Changing an antibody Fv against a Tessaracoccus MmcQ/YjbR family protein

Target, an MmcQ/YjbR family DNA-binding protein from Tessaracoccus (possibly one domain of it): MPHAFDPHHPTLVRVRQLALALPGAAEKLVVGHPAFYTRKVFAYFGMSYKTGDTWTHNPVSVSVLLPDDERLALLEEARCFVPGYIGPAGFVGVLLDDATDWEEIGELLEESFRLTAGARLVAALDGRHRSS

Starting Fv: VH: DVQLQESGPSLVKPSQTLSLTCSVTGDSDEDGFWSWIRKFPGNRLEYMGYVFGAGHTNYNPSLKSRISITRDTSKNQYYLDLNSVTTEDTATYYCANIDNFYWGQGTLVTVSA VL: DIVLTQSPATLSVTPGNSVSLSCRASQSVGTSLHWYQQKSHESPRLLIKYASTLASGIPSRFSGSGSGTDFTLSINSVETEDFGMYFCQQSFAPQLTFGGGTKLEIK

Structure prediction before any mutation:
């Protein structure tokens, strides 16, 4: 029987690694789902979503906050969805599988972080990019 | 340690707007799901809606356009407005945080002429 | 809407005996199913969260089991303070729903 999430799922571990590499990032549960945050949450893992009358339970996915025009553009892709609970706040979900471009996922996580973390943490991220 | 407390009128006339306040102390989680739930005579519980973040809402479709839930983060308060009430809206109203399972004490609102 | 059906509606028990209360969901809710006790004129009291996790301060005679669509709350050796209403609630979908309740009463 499926559970709310598998805490050791390999894809979750990979998302966690990328998210927690961002300055000041931490992890908590929000409505039973892993969430990565600084001052505000910038990513959720495995948020459920509805298609027609059917709910998809605990998809292997990451949801990120994006500007409305970018979010709407991504929602035209079949791999993207409006997540439950947080969709109205501007989050878009991205299904993850063996074809996933993890450089793209890292970029989406960073963009969401930049929208949520505040100037000090964004400056810390920019400092890491210059020194790497 | 989070505490929620409902306040507002205990008696409302039919066709009026029922307005309640939930005051939150102890935590100001910007990512919380701040909800209203009511219990009718006969012990039926009904989710009414929540507000999340900067004012994003989810409402029970059965309440449609009668309900409004809003938040004032500077006062750490959120509100219920239920328009055009009838005697069928007589219930005990609870504010709750559904993510962390915090509940207020509840306030009985009677709708009567 | 995800419908939660609780059975039985009323359960009469002699203190000291054990009981099980059922909650069935109209579609899978994973483990996002919670149990509350509510006595007259009180707020709901969380007993079990996420199907099987005992809430803080709740006696170990309470336990929960199940996943998907079929869930059970068990009370081992019922005490007189346990009489009252019991509700299940799902949080899998943002449109939260509650079961209709089971009244636990003295036999």
């Amino acid at each position: 029987m499926p559970h709310a999430f598998d805490p050791h799922h390999p894809t979750l571990v990979r998302v966690r690694q990328l998210a927690l590499a961002l300055p000041g990032a931490a992890e908590k549960l929000v409505v039973g789902h892993p969430a990565f945050y600084t001052r505000k949450v910038f990513a959720y893992f495995g948020m459920s979503y509805k298609t027609g009358d059917t709910w998809t339970h605990n998809p292997v996915s990451v949801s990120v906050l994006l500007p409305d025009d970018e979010r709407l553009a991504l929602l035209e892709e079949a791999r993207c969805f409006v997540p439950g609970y947080i969709g109205p706040a501007g989050f878009v979900g991205v299904l993850l599988d063996d074809a996933t471009d993890w450089e793209e996922i890292g970029e989406l996580l960073e963009e969401s972080f930049r929208l949520t973390a505040g100037a000090r943490l964004v400056a810390a991220l920019d400092g890491r990019h210059r020194s790497s | 340690d989070v505490q929620l407390q409902e306040s507002g009128p205990s008696l409302v006339k039919p066709s009026q707007t029922l307005s309640l306040t939930c005051s939150v102390t102890g935590d100001s989680d910007e990512d919380g799901f701040w909800s209203w739930i009511r219990k009718f005579p006969g012990n039926r519980l009904e989710y009414m809606g929540y507000v999340f973040g900067a004012g994003h809402t989810n409402y029970n479709p059965s309440l449609k356009s009668r309900i409004s839930i809003t938040r004032d983060t500077s006062k750490n308060q959120y509100y219920l407005d239920l328009n055009s009430v009838t005697t069928e809206d007589t219930a005990t109203y609870y504010c709750a945080n559904i993510d962390n399972f915090y509940w207020g004490q509840g306030t009985l609102v009677t709708v009567s002429a | 809407d995800i419908v939660l059906t609780q059975s039985p509606a009323t359960l009469s028990v002699t203190p000291g005996n054990s009981v099980s209360l059922s909650c069935r969901a109209s579609q899978s809710v994973g483990t996002s199913l919670h149990w509350y006790q509510q006595k007259s004129h009180e707020s709901p009291r969380l007993l079990i969260k996420y199907a099987s996790t005992l809430a803080s301060g709740i006696p170990s005679r309470f336990s929960g089991s199940g996943s998907g669509t079929d869930f059970t709350l068990s009370i081992n050796s019922v005490e007189t303070e346990d009489f009252g209403m019991y509700f299940c609630q799902q949080s899998f979908a943002p449109q939260l729903t509650f079961g209709g309740g089971t009244k636990l009463e003295i036999k």

HC and LC mark the Fv's heavy and light chains, numbered sequentially rather than by an antibody scheme. All structures and outcomes here came from computer prediction, and none was confirmed by experiment.

The site centered on target G84 to A89, where HC F33, Y50, F52 and H56 met LC S91, A93 and P94. HC D29 and D31 formed salt bridges with target K28, while HC D99 and LC Y50 held the backbone at target V31 and G32. The LC CDR3 loop also lay against target S48, W55 and H57.

1. The first change was LC L96G, at a CDR3 leucine that only grazed target Y85. With it, the Fv was predicted to bind about as strongly as before, so the starting design remained the current lead. The glycine made no stable contact, and elsewhere HC D31 settled against target K40. The leucine had probably contributed little.

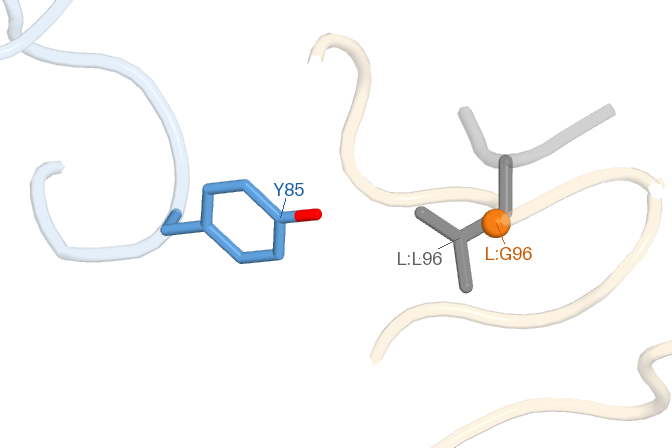
LC L96G near target Y85, with the old side chain in gray, the new residue in orange and target residues in blue. Only one of the repeated predictions is pictured each time, with dashes for its possible hydrogen bonds; the text follows the consensus of the predictions, so the two can differ.

2. HC D31Y+Y50I went in together with LC L96F. HC D31, in CDR1, had paired with target K28 and rested on V41. HC Y50, in CDR2, had packed against target Y85 and hydrogen-bonded to its backbone, while LC L96 just brushed that residue. This variant was a far weaker predicted binder than the current lead and was dropped. No reliable pose emerged, so its contacts could not be read. Losing both a charge pair and a hydrogen-bonding side chain was a plausible cause, but no single change could be blamed.

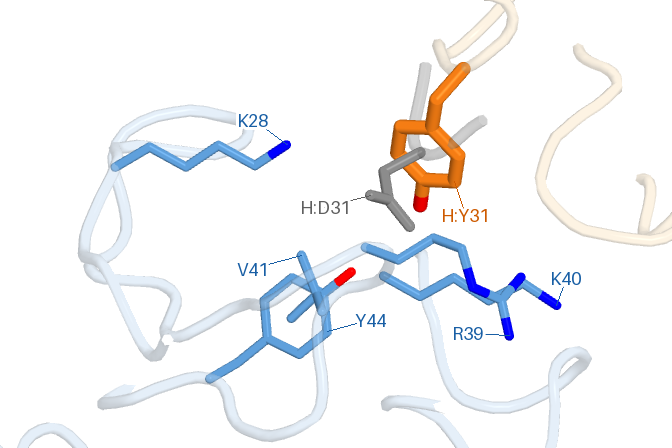
HC D31Y, with the variant overlaid on the earlier pose, among target K28, R39, K40, V41 and Y44.

3. Another variant combined HC D31Y+D99K with LC Y50R. Besides the HC D31 salt bridge, this involved HC D99 in CDR3, which lay on target V30 and V31, and LC Y50 in CDR2, which lay on target G32. These two hydrogen-bonded to the backbone of target V31 and G32, respectively. The variant fell far short of the current lead in predicted binding and was discarded. Again, the model could not place it with confidence. Trading two acids for a tyrosine and a lysine, and adding an arginine, may have been a poor match for the area around target K28. HC D31Y was common to variants 2 and 3, making it a suspect, but it was never tested alone.

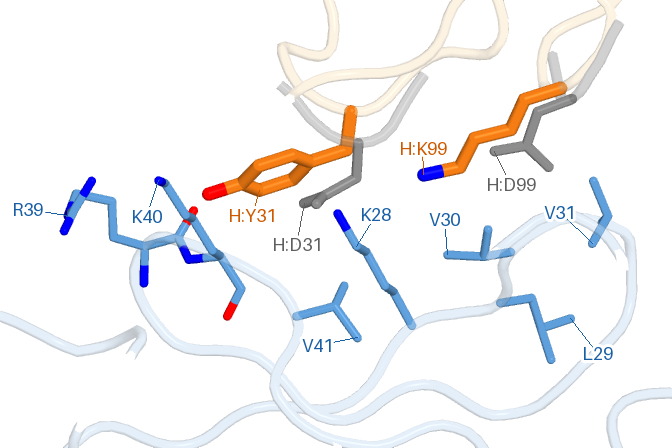
HC D31Y+D99K, with the variant overlaid on the earlier pose, beside target K28 to V31 and R39 to V41.

4. LC S32Q lengthened a CDR1 serine that had no lasting contact with the target. The computed verdict for binding was essentially no change, and the serine stayed. The glutamine hydrogen-bonded to target H33 and the backbone of V31, and HC D31 again met target K40. The new bonds may only have replaced ones these groups could make with water.

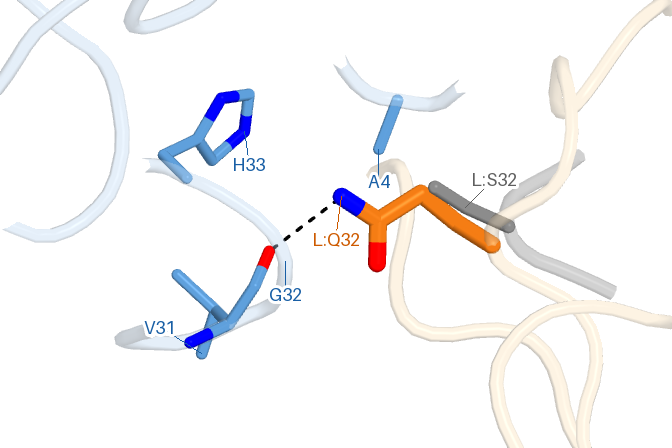
LC S32Q with target A4, V31, G32 and H33.

5. HC E30V replaced a CDR1 glutamate on the fringe of target R39 and K40. It came out about level with the current lead in the prediction and was not kept. The valine only skimmed target R39. Despite the basic residues nearby, the glutamate apparently had not been engaged enough for its charge to matter.

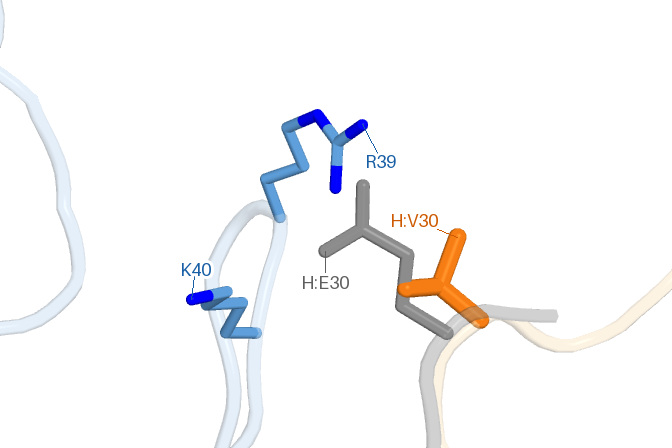
HC E30V near target R39 and K40.

6. HC H56A shortened a CDR2 histidine that packed on target P88 and A89 and hydrogen-bonded to the P88 backbone. So changed, the Fv was predicted to bind more strongly, and it became the current lead. The alanine kept both packing contacts without the hydrogen bond. HC D31 gained contact with target K40, while LC A93 lost its backbone bond to target Y85. The K40 contact had also appeared in neutral variants, so the contacts did not explain the gain well. Perhaps a methyl group simply fitted this small, nonpolar helical patch better than a polar ring.

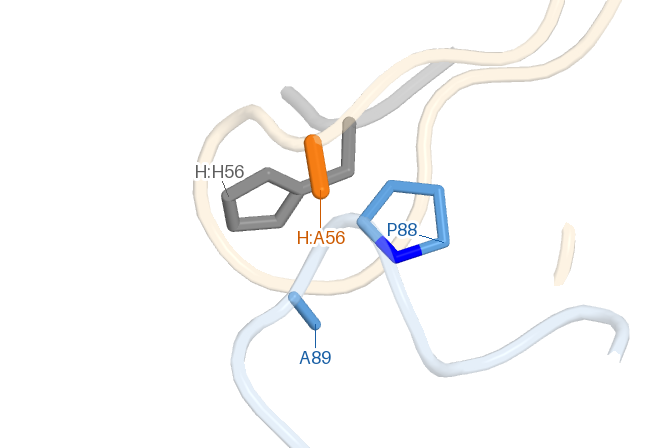
HC H56A against target P88 and A89.

7. LC S32F put an aromatic ring in place of the CDR1 serine, which still had no steady partner. The variant was computed to be about as effective a binder as the current lead and was set aside. The ring packed on target H33 and H57. As with glutamine, extra contact brought no clear benefit, suggesting that this position was peripheral.

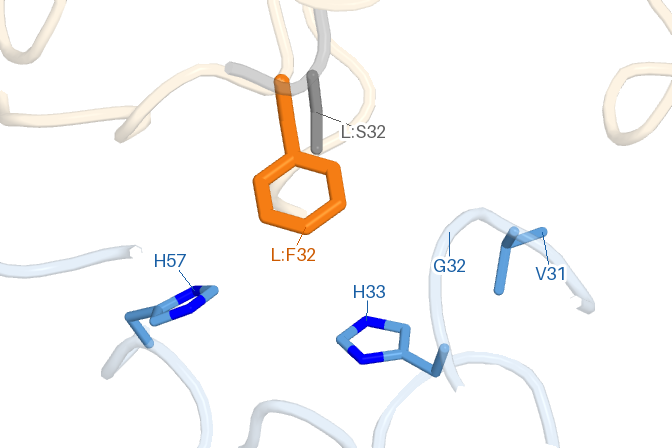
LC S32F with target V31, G32, H33 and H57.

8. HC G53R+D99N were combined with LC S32F. Neither HC G53, in CDR2, nor LC S32 had a stable contact, whereas HC D99 touched target V30 and V31 and bonded to the V31 backbone. This variant outperformed the current lead in predicted binding, and all three changes were carried forward. HC R53 reached target K40 and F91 and hydrogen-bonded to the V41 backbone. HC N99 kept the V30 packing and the V31 bond, and LC F32 lay on target A4, H33 and H57. The salt bridge from HC D29 to target K28 dropped out.

Since LC S32F alone had been neutral, the HC changes were the likelier source, though neither was isolated. Arginine had the reach to engage new surface, and asparagine could hold the backbone without bringing a charge up against valines.

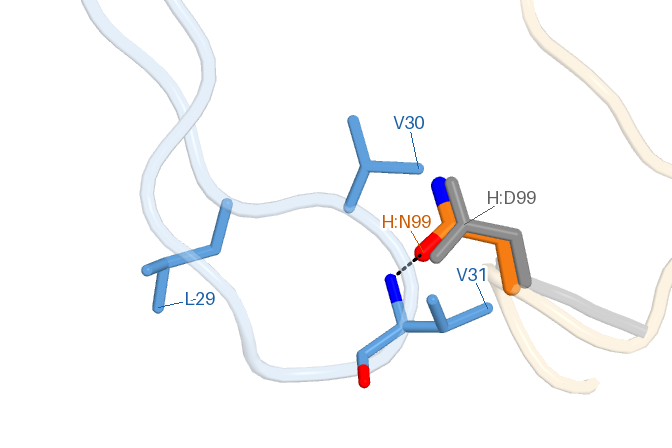
HC D99N beside target L29, V30 and V31.

9. Next came LC F32H+S52R+F92A. LC F32 had packed on target A4, H33 and H57, LC S52 in CDR2 had hardly reached target P2, and LC F92 in CDR3 had covered target W55 and H57. The predicted verdict was little or no change, so the current lead stood. LC H32 packed on target H33 and hydrogen-bonded to N58, LC R52 rested on target P2, and the LC A92 backbone bonded to target S48. LC Q27 gained bonds to the backbone of target D53 and W55, and HC D29 recovered its salt bridge. These polar contacts may have offset the lost aromatic packing.

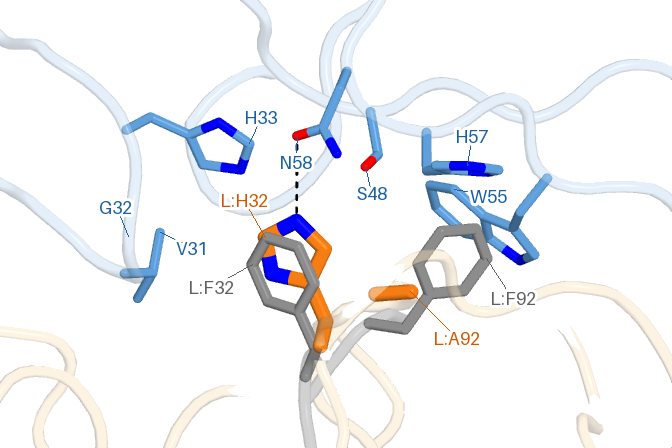
LC F32H+F92A with target H33, S48, W55, H57 and N58.

10. LC F32A removed the ring lying on target A4, H33 and H57. It came out roughly even with the current lead in the model and was not adopted. The alanine had no consistent contact, while HC D29 paired with target K28 again. This supported the view that the ring at LC 32 was dispensable.

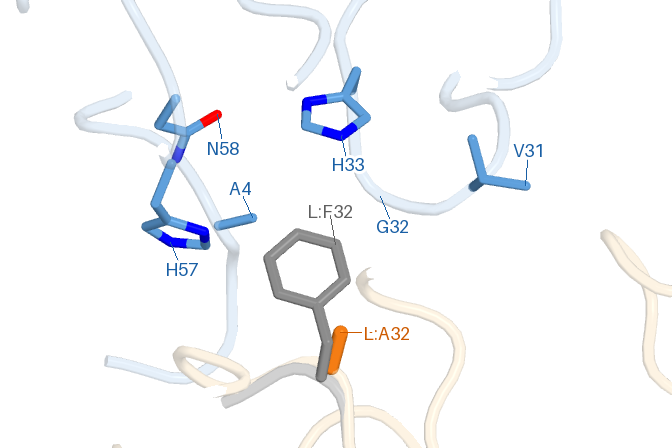
LC F32A near target A4, H33, H57 and N58.

11. HC R53I+T57F were paired with LC A93Y. HC R53 had engaged target K40, V41 and F91, HC T57 in CDR2 had grazed target P88, and LC A93 in CDR3 had packed on target W55. This Fv was predicted to bind far less strongly and was dropped. HC I53 packed only on target A89, and HC F57 still hardly met target P88. LC Y93 touched target W55 and H57, with hydrogen bonds to H57 and, through its backbone, to Y85. Meanwhile, HC F33 lost target I86, and LC F32 lost target H33 and H57. Losing the arginine's reach and crowding LC CDR3 were both plausible causes, and this variant could not separate them.

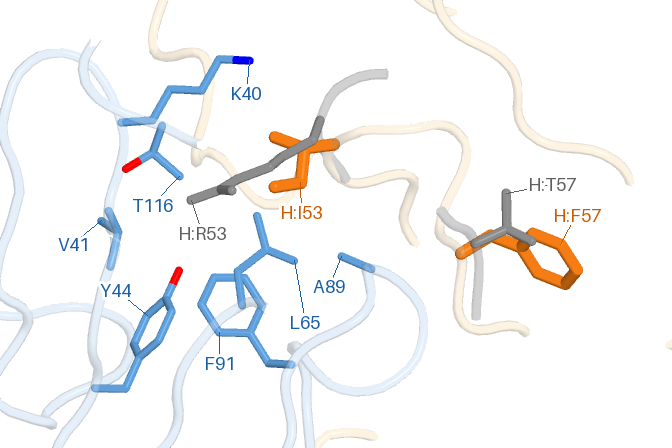
HC R53I+T57F with target K40, V41, A89 and F91 among the surrounding residues.

12. LC F92L swapped the ring on target W55 and H57 for a smaller aliphatic side chain. The variant was a stronger predicted binder and took over as the current lead. The leucine kept both contacts, packed on target S48 and bonded to it through its own backbone. LC Q27 bonded to the backbone of target D53 and W55, and HC D31 packed on target K28. Alanine had allowed the same LC hydrogen bonds in variant 9, but without the packing. Leucine may have been small enough to let the loops settle, yet large enough to cover the target's rings.

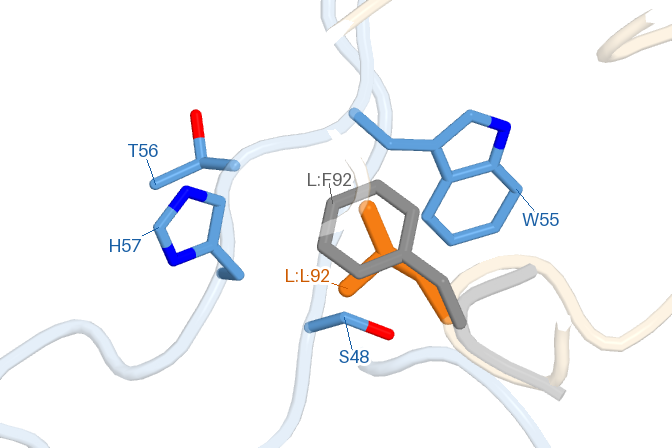
LC F92L against target S48, W55, T56 and H57.

13. LC F32S+Y50W+A93F altered all three LC CDRs. LC F32 had touched target A4, H33, H57 and N58, LC Y50 had packed on target G32 and bonded to its backbone, and LC A93 had rested on target W55. The variant underperformed the current lead in predicted binding and was discarded. LC S32 made no stable contact, and LC W50 packed on target V31 and G32 without the hydrogen bond. LC F93 lay on target S48 and W55 and regained the backbone bond to Y85. LC L92 lost its hold on target S48, and HC D31 its packing on target K28. Given the tolerance at LC 32, the missing tyrosine hydroxyl or the bulk at LC 93 seemed likelier causes, though neither was tested alone.

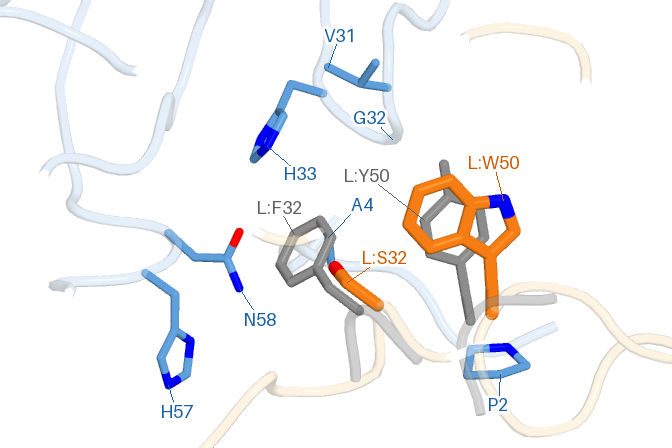
LC Y50W+F32S with target V31, G32, H33, H57 and N58.

14. LC L92I moved the branch point of a leucine that packed on target S48, W55 and H57 and made a backbone bond to S48. The computed verdict was about the same binding, so leucine stayed. Isoleucine kept target W55 and H57 but lost S48. LC P94 also lost target G84, and HC D31 its packing on target K28. This suggested that a medium-sized aliphatic side chain mattered more than the S48 contacts.

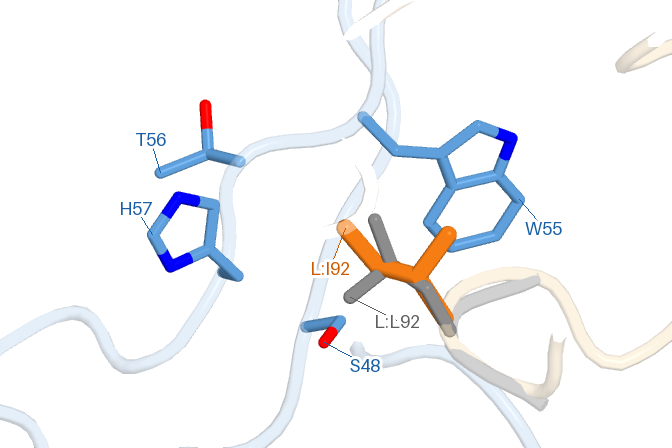
LC L92I with target S48, W55, T56 and H57.

The best design overall was variant 12, carrying HC G53R+H56A+D99N and LC S32F+F92L. It had a confidently modelled interface and was predicted to bind far better than the starting Fv.

Final Fv: VH: DVQLQESGPSLVKPSQTLSLTCSVTGDSDEDGFWSWIRKFPGNRLEYMGYVFRAGATNYNPSLKSRISITRDTSKNQYYLDLNSVTTEDTATYYCANINNFYWGQGTLVTVSA VL: DIVLTQSPATLSVTPGNSVSLSCRASQSVGTFLHWYQQKSHESPRLLIKYASTLASGIPSRFSGSGSGTDFTLSINSVETEDFGMYFCQQSLAPQLTFGGGTKLEIK

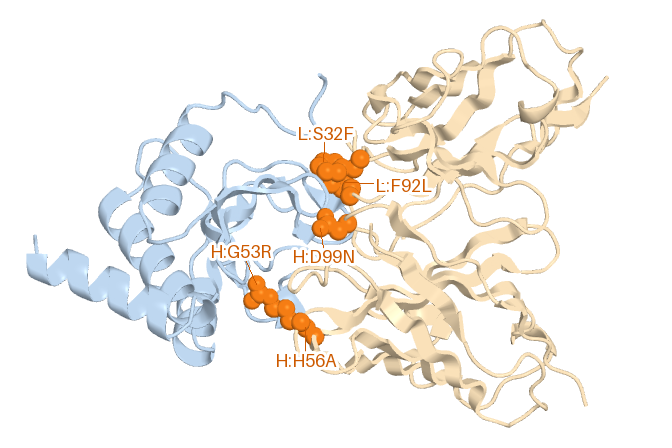
The final complex, with the target in pale blue, the Fv in pale orange and side chains that differ from the start as orange spheres.

The predictions favored a binder that kept HC F33, Y50 and F52 and LC P94 around target Y85 and I86, acids at HC 29 and 31 for target K28, and LC Y50 on the target G32 backbone. These were retained features whose individual worth was not tested. The clearest preferences were alanine at HC 56 against target P88 and A89, and leucine or isoleucine at LC 92 against target W55 and H57. Arginine at HC 53, reaching target K40, V41 and F91, and asparagine at HC 99, on the target V31 backbone, were favored as part of one combination.

HC 30, LC 32 and LC 96 tolerated the single changes tried, and extra contacts from LC 32 alone bought no predicted affinity. The models argued against combinations that removed the HC D31 charge, the HC R53 side chain or either Y50 hydroxyl, or that put a large aromatic at LC 93, although each of those warnings rested on several changes made together.